Substitutions at the interface between an antibody Fv and a plant RNA-binding domain protein

The surface that this antibody Fv covers is a helical face of the target, together with the strand and loop beside it. It mixes greasy patches with many acidic side chains and a few basic ones. The target is RNA-binding protein AU-1/Ribonuclease E/G domain-containing protein from seed plants (Spermatophyta), and the sequence shown may be only one domain of it. Structures and outcomes alike are computed, the outcomes being judged from predicted complexes, and nothing here has been measured.

Target sequence: MFGQGTSQEKAILDVNLEAAKQIARELRLRDIGGIIVVDFIDMTDDSNKRLIYEEMKKAVEKDRSTVGVSELSKLGLMEITRKRVMCY

Starting binder, VH then VL: VH: EVQLVESGGDLVKPGGSLKLSCAASGFKISLIAMSWVRQTPDKRLEWVATISPIGDNTYYPDTVKGRFTISRDNAKNTLYLQMSSLKSEDTAMYYCTRVKYIFNFFPIHFYYWGQGTSVTVSS VL: NIMMTQSPSSLAVSAGEKVTMNCKSSQSLLSSTNGKNSLAWYQQKPGQSPKLLIYWNFIRKSGVPDRFTGSGSGTDFTLTISSVQTEDLAVYYCHQSLSPSSNTFGGGTKLEIK

Backbone model:
């Protein structure tokens, strides 16, 4: 990514990629279930939106539960579905 | 696209109650965090409430805790602020905001703002 | 409670000039969770609602001109407008949001265009 607008787009991508990793960790550690919607920082580059999706898919692989992850919508929203592991 | 329209602002006496509404369009309020922010007559901005979609957690500053309640009706796509025990210092323009916030990871950003509804608390 | 102090309270400049305004917090805004400063800047033009300009100190919201730049770290932050335009007449507020239960605005800096 080059230029000033490109440099900011790179910074946003880096933040969103880190967010994906941390969200996946929090879902696992807190055993959060149901439908979770993530409102990532807006991006203009569709290839970067794809990178966020792939990062989230990778980040949830080590979860004991099956986790569904959607691609980012046109509004920049990602839907995550997770079943809680601990049920009583 | 995204629109937030507040209503319910009024003139009330001290000790009174008032319920503000915020009609949202262009997104579902059940899916993301929402907040109320007020602007006092001296133009200072003060956050007054946040509701998170994850865990349905609510947050308030000490200045309004116990007196104000943020809530939402997902079927009507409407956010509410129930205010009670109103004081003259609650006089302000009240803004509904769409917030970017997830747990402690994204700090609260007031990403979209409505036009506001005016509340005056006066004898 | 984190106090946010803005300076100056007001200033007037000619179009095309560079403007800086400052925001100081009573404690560090560096988040231990993500290593970023939880500092934002808002613009409120006369008769309008506030609008988000910059968040995480450096990131401009979509549609914000690149003449707006945030800088600083920890407790001392600066908003710079590299070449002021007439439409930049507004009050500018800094805001901290280090935790979901504690977020506060500065008192604002009023920018006037001569």
């Amino acid at each position: 990514m080059f230029g000033q607008g490109t440099s900011q787009e790179k910074a946003i991508l880096d933040v969103n990629l880190e967010a994906a990793k941390q969200i996946a960790r929090e879902l696992r550690l807190r055993d959060i279930g149901g439908i979770i919607v993530v409102d990532f920082i807006d991006m203009t580059d569709d290839s970067n939106k794809r990178l966020i999706y792939e990062e989230m898919k990778k980040a949830v692989e080590k979860d004991r539960s099956t986790v569904g992850v959607s691609e980012l919508s046109k509004l920049g929203l990602m839907e995550i579905t997770r079943k809680r592991v601990m049920c009583y | 696209e995204v629109q937030l329209v507040e209503s319910g602002g009024d003139l009330v006496k001290p000790g009174g109650s008032l319920k503000l509404s915020c009609a949202a369009s262009g997104f579902k309020i059940s899916l993301i965090a929402m907040s109320w922010v007020r602007q006092t007559p001296d133009k200072r901005l003060e956050w007054v409430a946040t509701i998170s979609p994850i865990g349905d957690n609510t947050y308030y500053p000490d200045t309004v805790k116990g007196r104000f309640t943020i809530s939402r009706d997902n079927a009507k796509n409407t956010l509410y602020l129930q205010m009670s025990s109103l004081k003259s210092e609650d006089t302000a323009m009240y803004y509904c905001t769409r917030v970017k916030y997830i747990f402690n990871f994204f700090p609260i950003h007031f990403y979209y703002w409505g036009q506001g509804t005016s509340v005056t608390v006066s004898s | 409670n984190i106090m946010m102090t803005q300076s100056p309270s007001s200033l007037a400049v000619s179009a095309g000039e560079k403007v800086t305004m400052n925001c100081k917090s009573s404690q560090s805004l560096l988040s231990s969770t993500n290593g970023k400063n939880s500092l934002a800047w808002y613009q409120q033009k006369p008769g309008q609602s506030p609008k988000l300009l910059i968040y995480w100190n450096f990131i401009r919201k979509s549609g914000v001109p690149d003449r707006f730049t945030g800088s600083g770290s920890g407790t001392d932050f600066t908003l710079t407008i590299s070449s002021v335009q007439t439409e930049d007449l507004a009050v500018y507020y800094c805001h901290q949001s280090l935790s979901p239960s504690s977020n506060t605005f500065g008192g604002g800096t009023k920018l006037e265009i001569k």

Numbering runs sequentially along each chain. Binder residues are assigned to VH or VL; residues named as contacts belong to the target.

In the starting model, the third VH loop does most of the work. VH K100 forms salt bridges with D39 and D42, and VH I102, F103, F105 and F106 spread over the helices and strand, touching residues such as A19, Q22, I23 and V38. VH L31 and I54 cover V37 and I36. VL adds W56 on V15 and I59 on Q8 and I12. Each step below is compared with the template, the best design so far.

The first step is the substitution G55D in the second VH loop, where G55 has no steady contact with the target. It is predicted to leave binding about unchanged, and the template stays as it is. D55 finds no steady contact either, though VH I32 now reaches L77. The new charge probably matters little because it meets no partner.

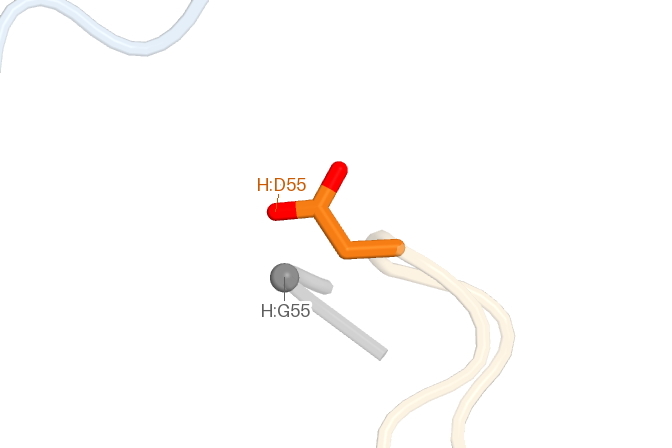
Close-up of VH G55D, with the old side chain gray and the new one orange; no target residue is close enough to be drawn. These views use one predicted model apiece and draw its polar contacts as dashes; the text goes by what most predictions agree on, which may be fewer bonds.

The second step pairs two VH substitutions, I54L and I102H. I54 packs against I36, and I102 sits on I23 and V38. Together they are predicted to diminish binding, and neither is kept. The model places neither new side chain reliably. Polar histidine may suit the greasy I23 and V38 poorly, but the pairing leaves the two effects unseparated.

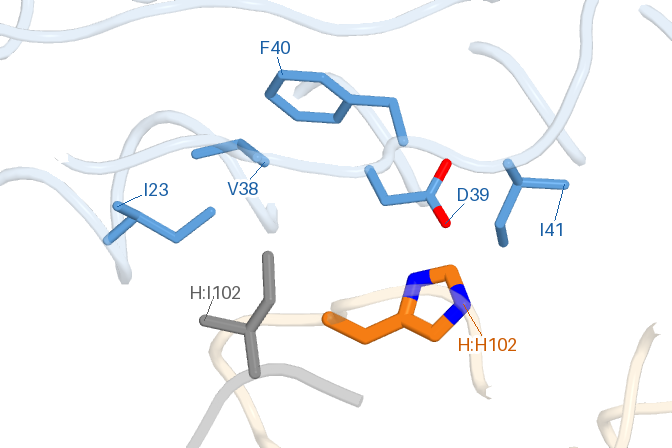
Close-up of VH I102H, laid onto the earlier design's pose, with target residues I23, V38, D39, F40 and I41.

Next come VH F106R, VL K36T and VL R60K. F106 packs on A19, F40 and I41, K36 only skims V15, and the backbone of R60 hydrogen-bonds to Q8. The trio is predicted to diminish binding, so the template is retained. None of the three new residues has a dependable position. Putting a charge in place of an aromatic ring on a largely greasy patch is a plausible part of the cause.

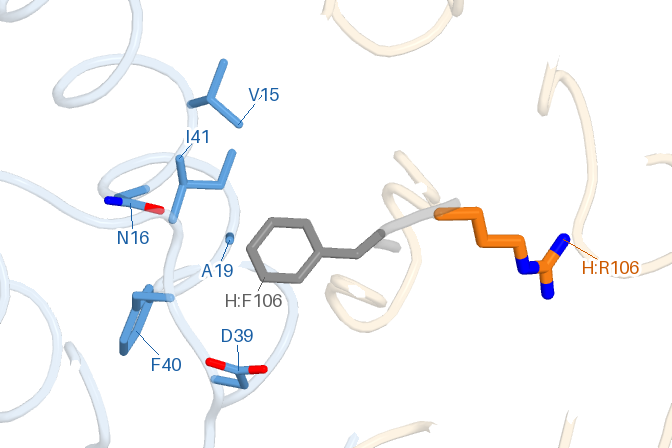
Close-up of VH F106R, with target residues V15, N16, A19, D39, F40 and I41.

The fourth step tests VH K100V alone. K100 bridges D39 and D42, packs on D39 and I41, and its side chain hydrogen-bonds to the backbone of F40. The substitution is predicted to diminish binding and is dropped. V100 is not placed with confidence, and valine, being uncharged, cannot replace the salt bridges to the two aspartates, which likely explains the loss.

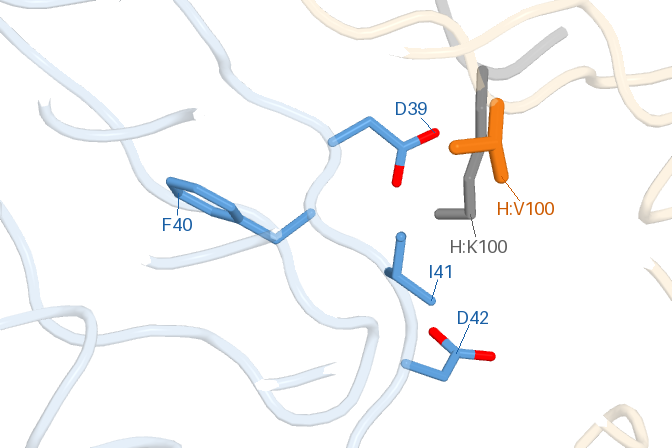
Close-up of VH K100V, with target residues D39, F40, I41 and D42.

VH Y111R and VL K36R are then made together. Y111 hydrogen-bonds to D42 and packs on it; K36 still just grazes V15. Binding is predicted to stay about level, and the template does not change. R111 forms a salt bridge with D42 and R36 packs on V15, but VH F103 loses R30, F106 loses I41, and I32 exchanges D39 for L77. Gains and losses may roughly cancel.

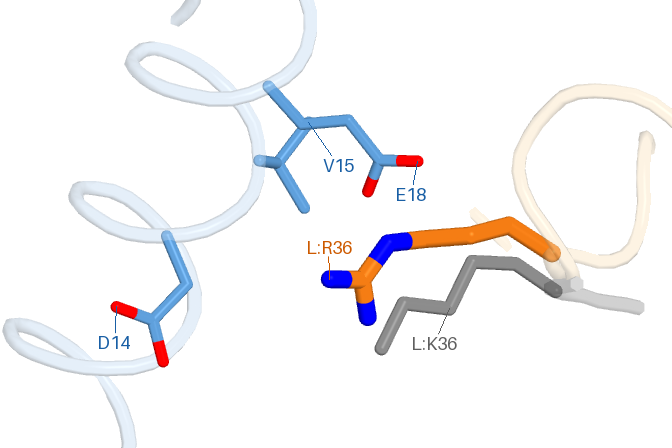
Close-up of VL K36R, with target residues D14, V15 and E18.

In the sixth step VH I102M joins VL K36Y. I102 lies on I23 and V38, while K36 scarcely meets V15. The pair is predicted to boost binding by a large margin, and both substitutions enter the template. The whole pose shifts: M102 packs on A19, F40 and I41, Y36 packs on V15, VH P53 reaches V37, and VH F106 gains Q22. VH K100, however, gives up I41. Larger nonpolar contact may help, but the shift prevents crediting either substitution alone.

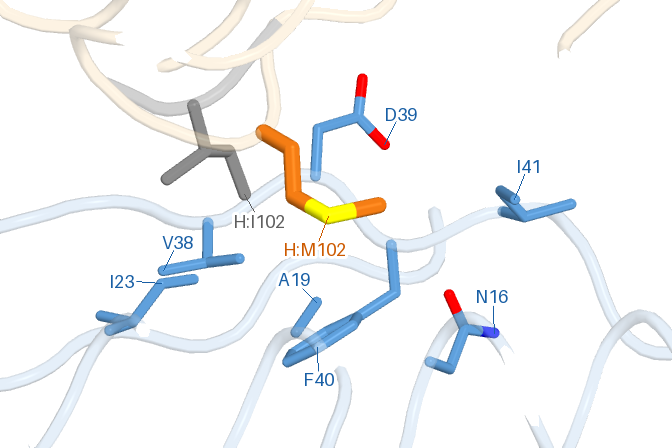
Close-up of VH I102M, with the old binder laid onto the new pose and target residues N16, A19, I23, V38, D39, F40 and I41.

Three substitutions follow: VH L31K, VL T33K and VL I59L. L31 packs on V37, the backbone of T33 hydrogen-bonds to Q22, and I59 packs on I12. The set is predicted to boost binding, and all three are carried forward. K31 keeps V37 and adds a salt bridge with E79. K33 pairs with E26, although it lies near the like-charged R30, and L59 touches Q8 as well as I12. The added charge pairs fit the gain, but the shares are unknown.

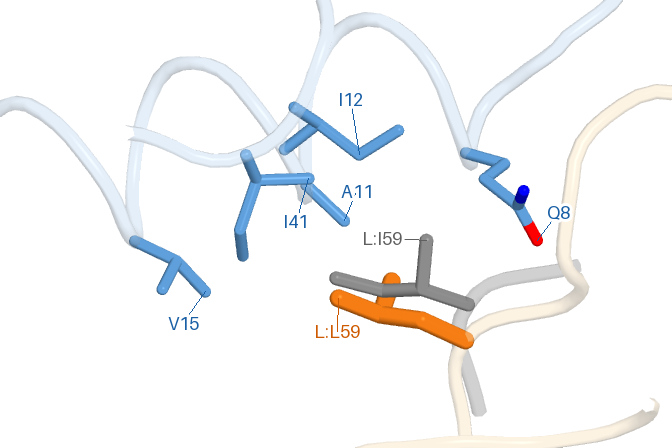
Close-up of VL I59L, with target residues Q8, A11, I12, V15 and I41.

The eighth step combines VH P53D and F106L. In the new template P53 packs on V37, and F106 covers A19, Q22 and I23. The pair is predicted to diminish binding and is not retained. The pose moves again: D53 has no steady contact, L106 meets only I41, and the salt bridges from VH K31 to E79 and VL K33 to E26 disappear, although VH R98 now pairs with D39. Losing the aromatic cover and two charge pairs plausibly outweighs that gain.

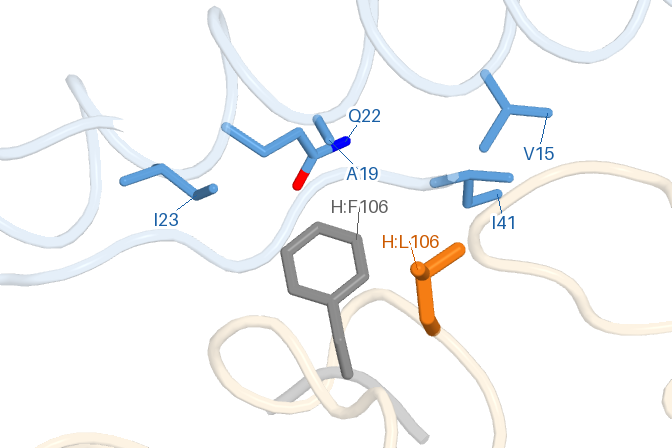
Close-up of VH F106L, with target residues V15, A19, Q22, I23 and I41.

VH Y111W is tested by itself. Y111 now only brushes D42. The substitution is predicted to boost binding and joins the template. W111 also only brushes D42, so its own contacts do not explain the result. Elsewhere VH M102 gains V38, VL K33 packs on Q22, and VH F105 exchanges Q22 and E26 for R30, while VH K31 loses its packing on V37.

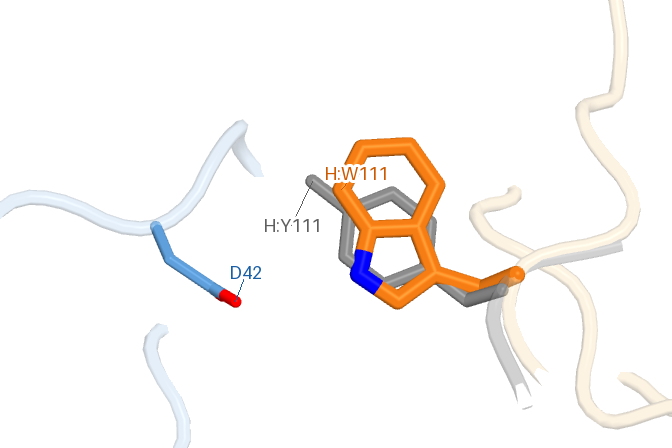
Close-up of VH Y111W, with target residue D42.

Three neighbours in the third VH loop change next: Y101R, M102Y and F103S. Y101 makes a backbone-to-backbone hydrogen bond with D39, M102 packs on A19, V38, F40 and I41, and F103 fills a site formed by I23, E26, L27 and I36. Together they are predicted to diminish binding, so the template stands. Y102 in fact gains V15 and N16, with a hydrogen bond to N16, but R101 merely skims D39 and S103 grazes I23. Serine is probably too small and polar to replace the phenylalanine.

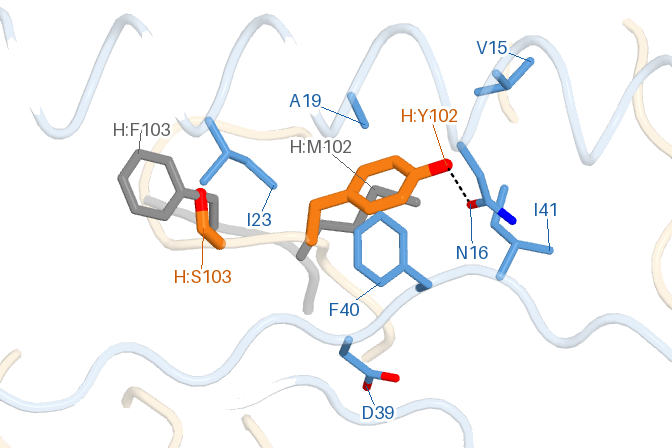
Close-up of VH M102Y and F103S, with target residues V15, N16, A19, I23, D39, F40 and I41.

VH I32L, R98K and K100Y are then introduced together. I32 lightly touches L75 and L77, R98 has no steady contact, and K100 holds D39 and D42 by salt bridges. The set is predicted to diminish binding by a large margin and is discarded. L32 packs on L77 and K98 pairs with D39. Y100 packs on D39, F40 and I41 and hydrogen-bonds to the backbone of F40 and D42, but a neutral tyrosine cannot keep the salt bridges, a likely contributor to the loss.

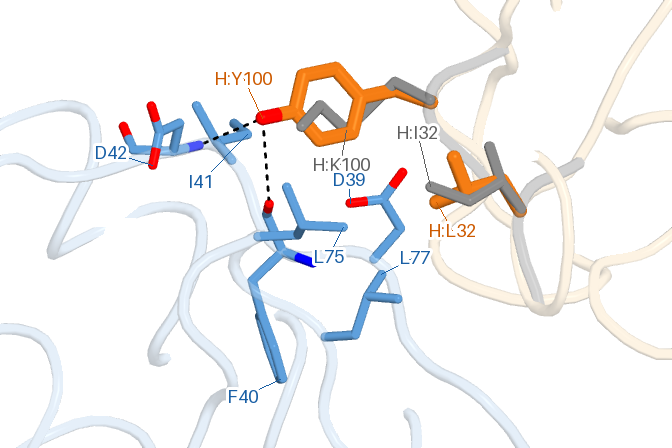
Close-up of VH K100Y and I32L, with target residues D39, F40, I41, D42, L75 and L77.

The next step is VL L59M alone. L59 packs on Q8, A11 and I12. The substitution is predicted to diminish binding, and leucine stays. M59 keeps A11 and I12 but loses Q8, and VH M102 lets go of A19 and V38. VH F105 gains Q22, I23 and E26 while losing R30. The weaker packing by residues 59 and 102 may account for the drop.

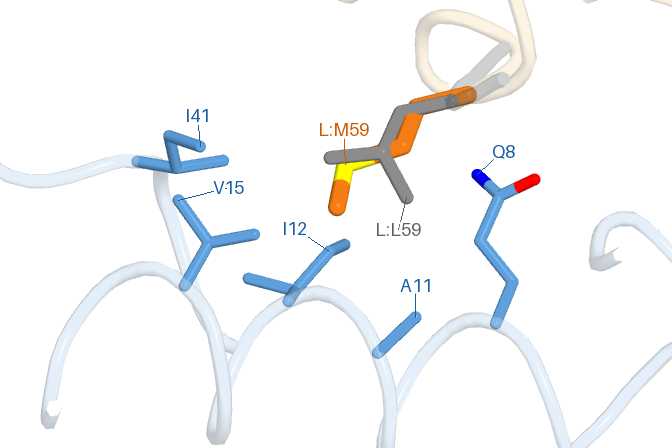
Close-up of VL L59M, with target residues Q8, A11, I12, V15 and I41.

VH Y101W and F106R come as a pair. Y101 contributes its backbone hydrogen bond to D39, and F106 covers A19, Q22 and I23. They are predicted to diminish binding and are not adopted. W101 preserves the backbone bond, whereas R106 has no steady contact. VH N104 gains a hydrogen bond to E26, but M102 loses A19. The missing phenylalanine is the likelier weakness, though the pair does not prove it.

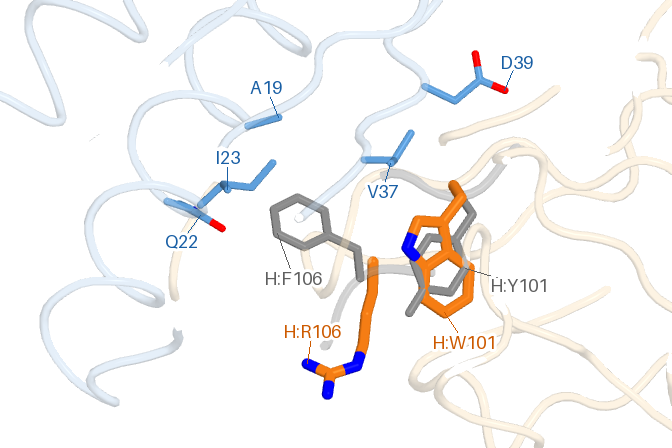
Close-up of VH Y101W and F106R, with target residues A19, Q22, I23, V37 and D39.

VH I54K stands alone in the following step. I54 packs on I35. The substitution is predicted to diminish binding, and isoleucine remains. K54 still packs on I35, and its side chain even hydrogen-bonds to the backbone there, while M102 loses V38. A charged group beside a nonpolar residue may cost more than the new bond returns.

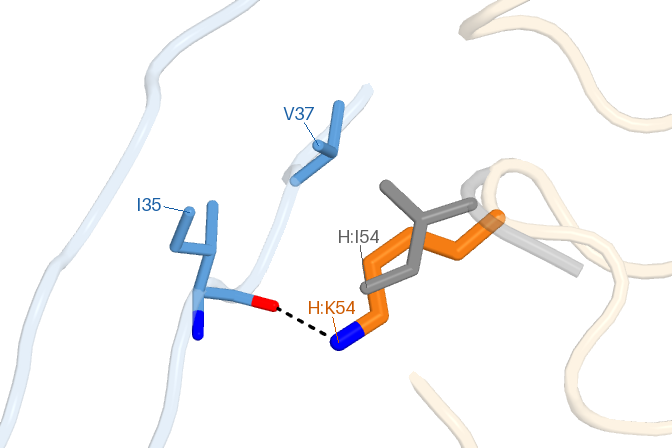
Close-up of VH I54K, with target residues I35 and V37.

VH F106S is also made singly, removing the ring that packs on A19, Q22 and I23. It is predicted to diminish binding, and the template is unaltered. S106 has no steady contact, and VL K33 loses its salt bridge with E26, although its backbone now hydrogen-bonds to Q22. The small polar side chain probably leaves the patch uncovered.

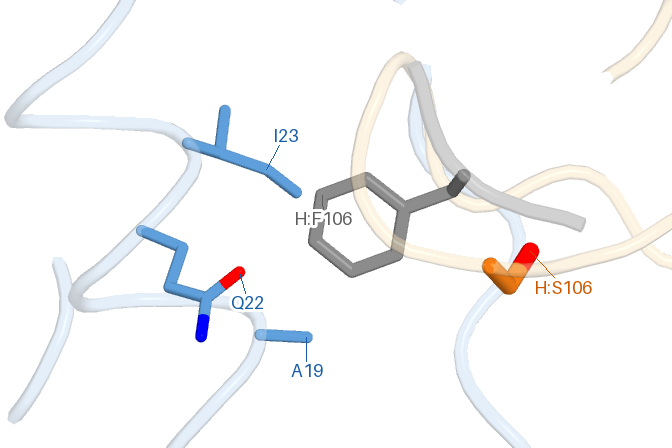
Close-up of VH F106S, with target residues A19, Q22 and I23.

Another VH trio consists of I54M, Y101K and M102L. I54 packs on I35, Y101 bonds through its backbone to D39, and M102 covers A19, V38, F40 and I41. The trio is predicted to diminish binding and is set aside. M54 moves to V37, K101 only skims D39, and L102 packs on F40 alone, though its backbone bonds with that of D39. The reduced nonpolar cover around residue 102 fits the loss without isolating its source.

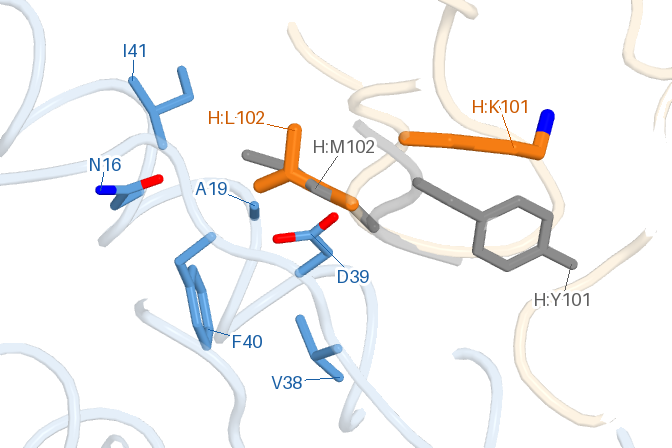
Close-up of VH M102L and Y101K, with target residues N16, A19, V38, D39, F40 and I41.

VH V99A and VL K33P are tried together. V99 lightly touches D39; K33 packs on Q22 and pairs with E26 close to R30. The two are predicted to diminish binding, so neither is kept. A99 touches D39 much as before, but P33 has no steady contact, and VL N34 loses its hydrogen bond to Q22. An uncharged proline cannot restore the salt bridge, which may be part of the reason.

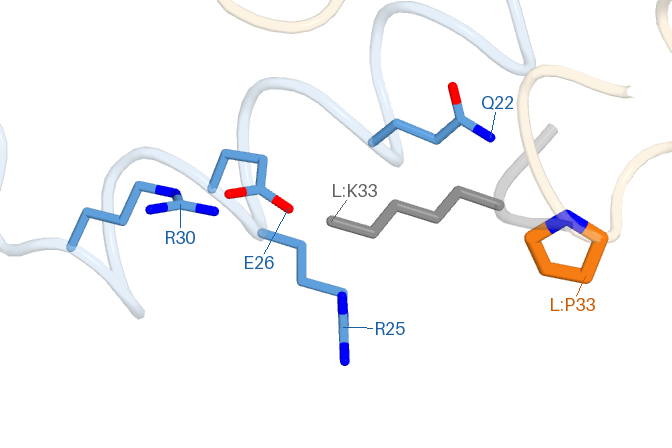
Close-up of VL K33P, with target residues Q22, R25, E26 and R30.

VH Y101K is next combined with VL F58L. Y101 holds D39 through its backbone, and F58 packs on V15. The pair is predicted to diminish binding by a large margin, and the template is unchanged. K101 only skims D39, L58 barely reaches Q8, and VH I54 loses I35. Loss of the aromatic contact with V15 is a reasonable partial explanation.

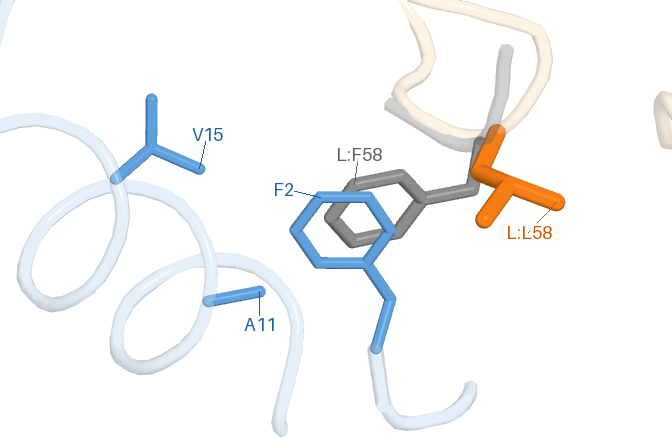
Close-up of VL F58L, with target residues F2, A11 and V15.

The best design is therefore the template from the Y111W step. It carries VH L31K, I102M and Y111W with VL T33K, K36Y and I59L, and is predicted to bind far better than the start.

Final binder, VH then VL: VH: EVQLVESGGDLVKPGGSLKLSCAASGFKISKIAMSWVRQTPDKRLEWVATISPIGDNTYYPDTVKGRFTISRDNAKNTLYLQMSSLKSEDTAMYYCTRVKYMFNFFPIHFWYWGQGTSVTVSS VL: NIMMTQSPSSLAVSAGEKVTMNCKSSQSLLSSKNGYNSLAWYQQKPGQSPKLLIYWNFLRKSGVPDRFTGSGSGTDFTLTISSVQTEDLAVYYCHQSLSPSSNTFGGGTKLEIK

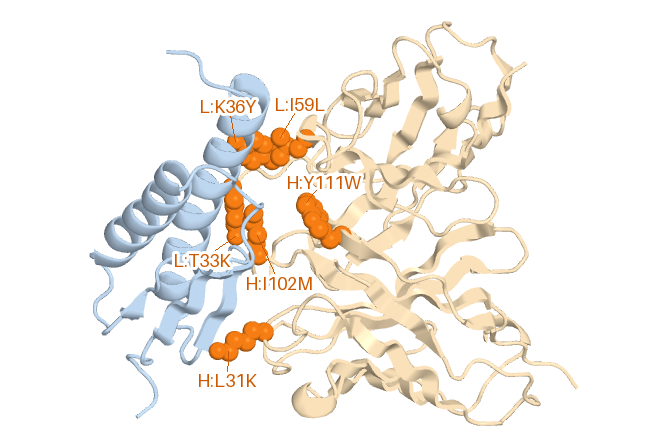
The whole final complex, with the target pale blue, the binder pale orange, and the side chains that differ from the start as orange spheres.

What this target wants, as far as the predictions show, is a positive charge at its acidic spots and nonpolar bulk between them. VH 100 favors lysine, facing D39 and D42; valine alone loses ground, and tyrosine does so in a group. VH 106 favors phenylalanine over A19, Q22 and I23: serine fails alone, and arginine and leucine fail in company. VL 59 favors leucine on Q8, A11 and I12, ahead of methionine. VH 54 favors isoleucine by I35, where lysine is worse even with an added hydrogen bond.

Other preferences are less certain because substitutions came together. Methionine at VH 102, phenylalanine at VH 103, and aromatic residues at VL 36 and 58 appear to suit the nonpolar ground, and lysines at VH 31 and VL 33 suit E79 and E26. Every replacement of VH Y101 accompanies a loss, but never alone. Tryptophan at VH 111 is favored for reasons the contacts do not show. The predictions advise against small or polar side chains on the greasy patches, and against giving up the lysine that faces the two aspartates.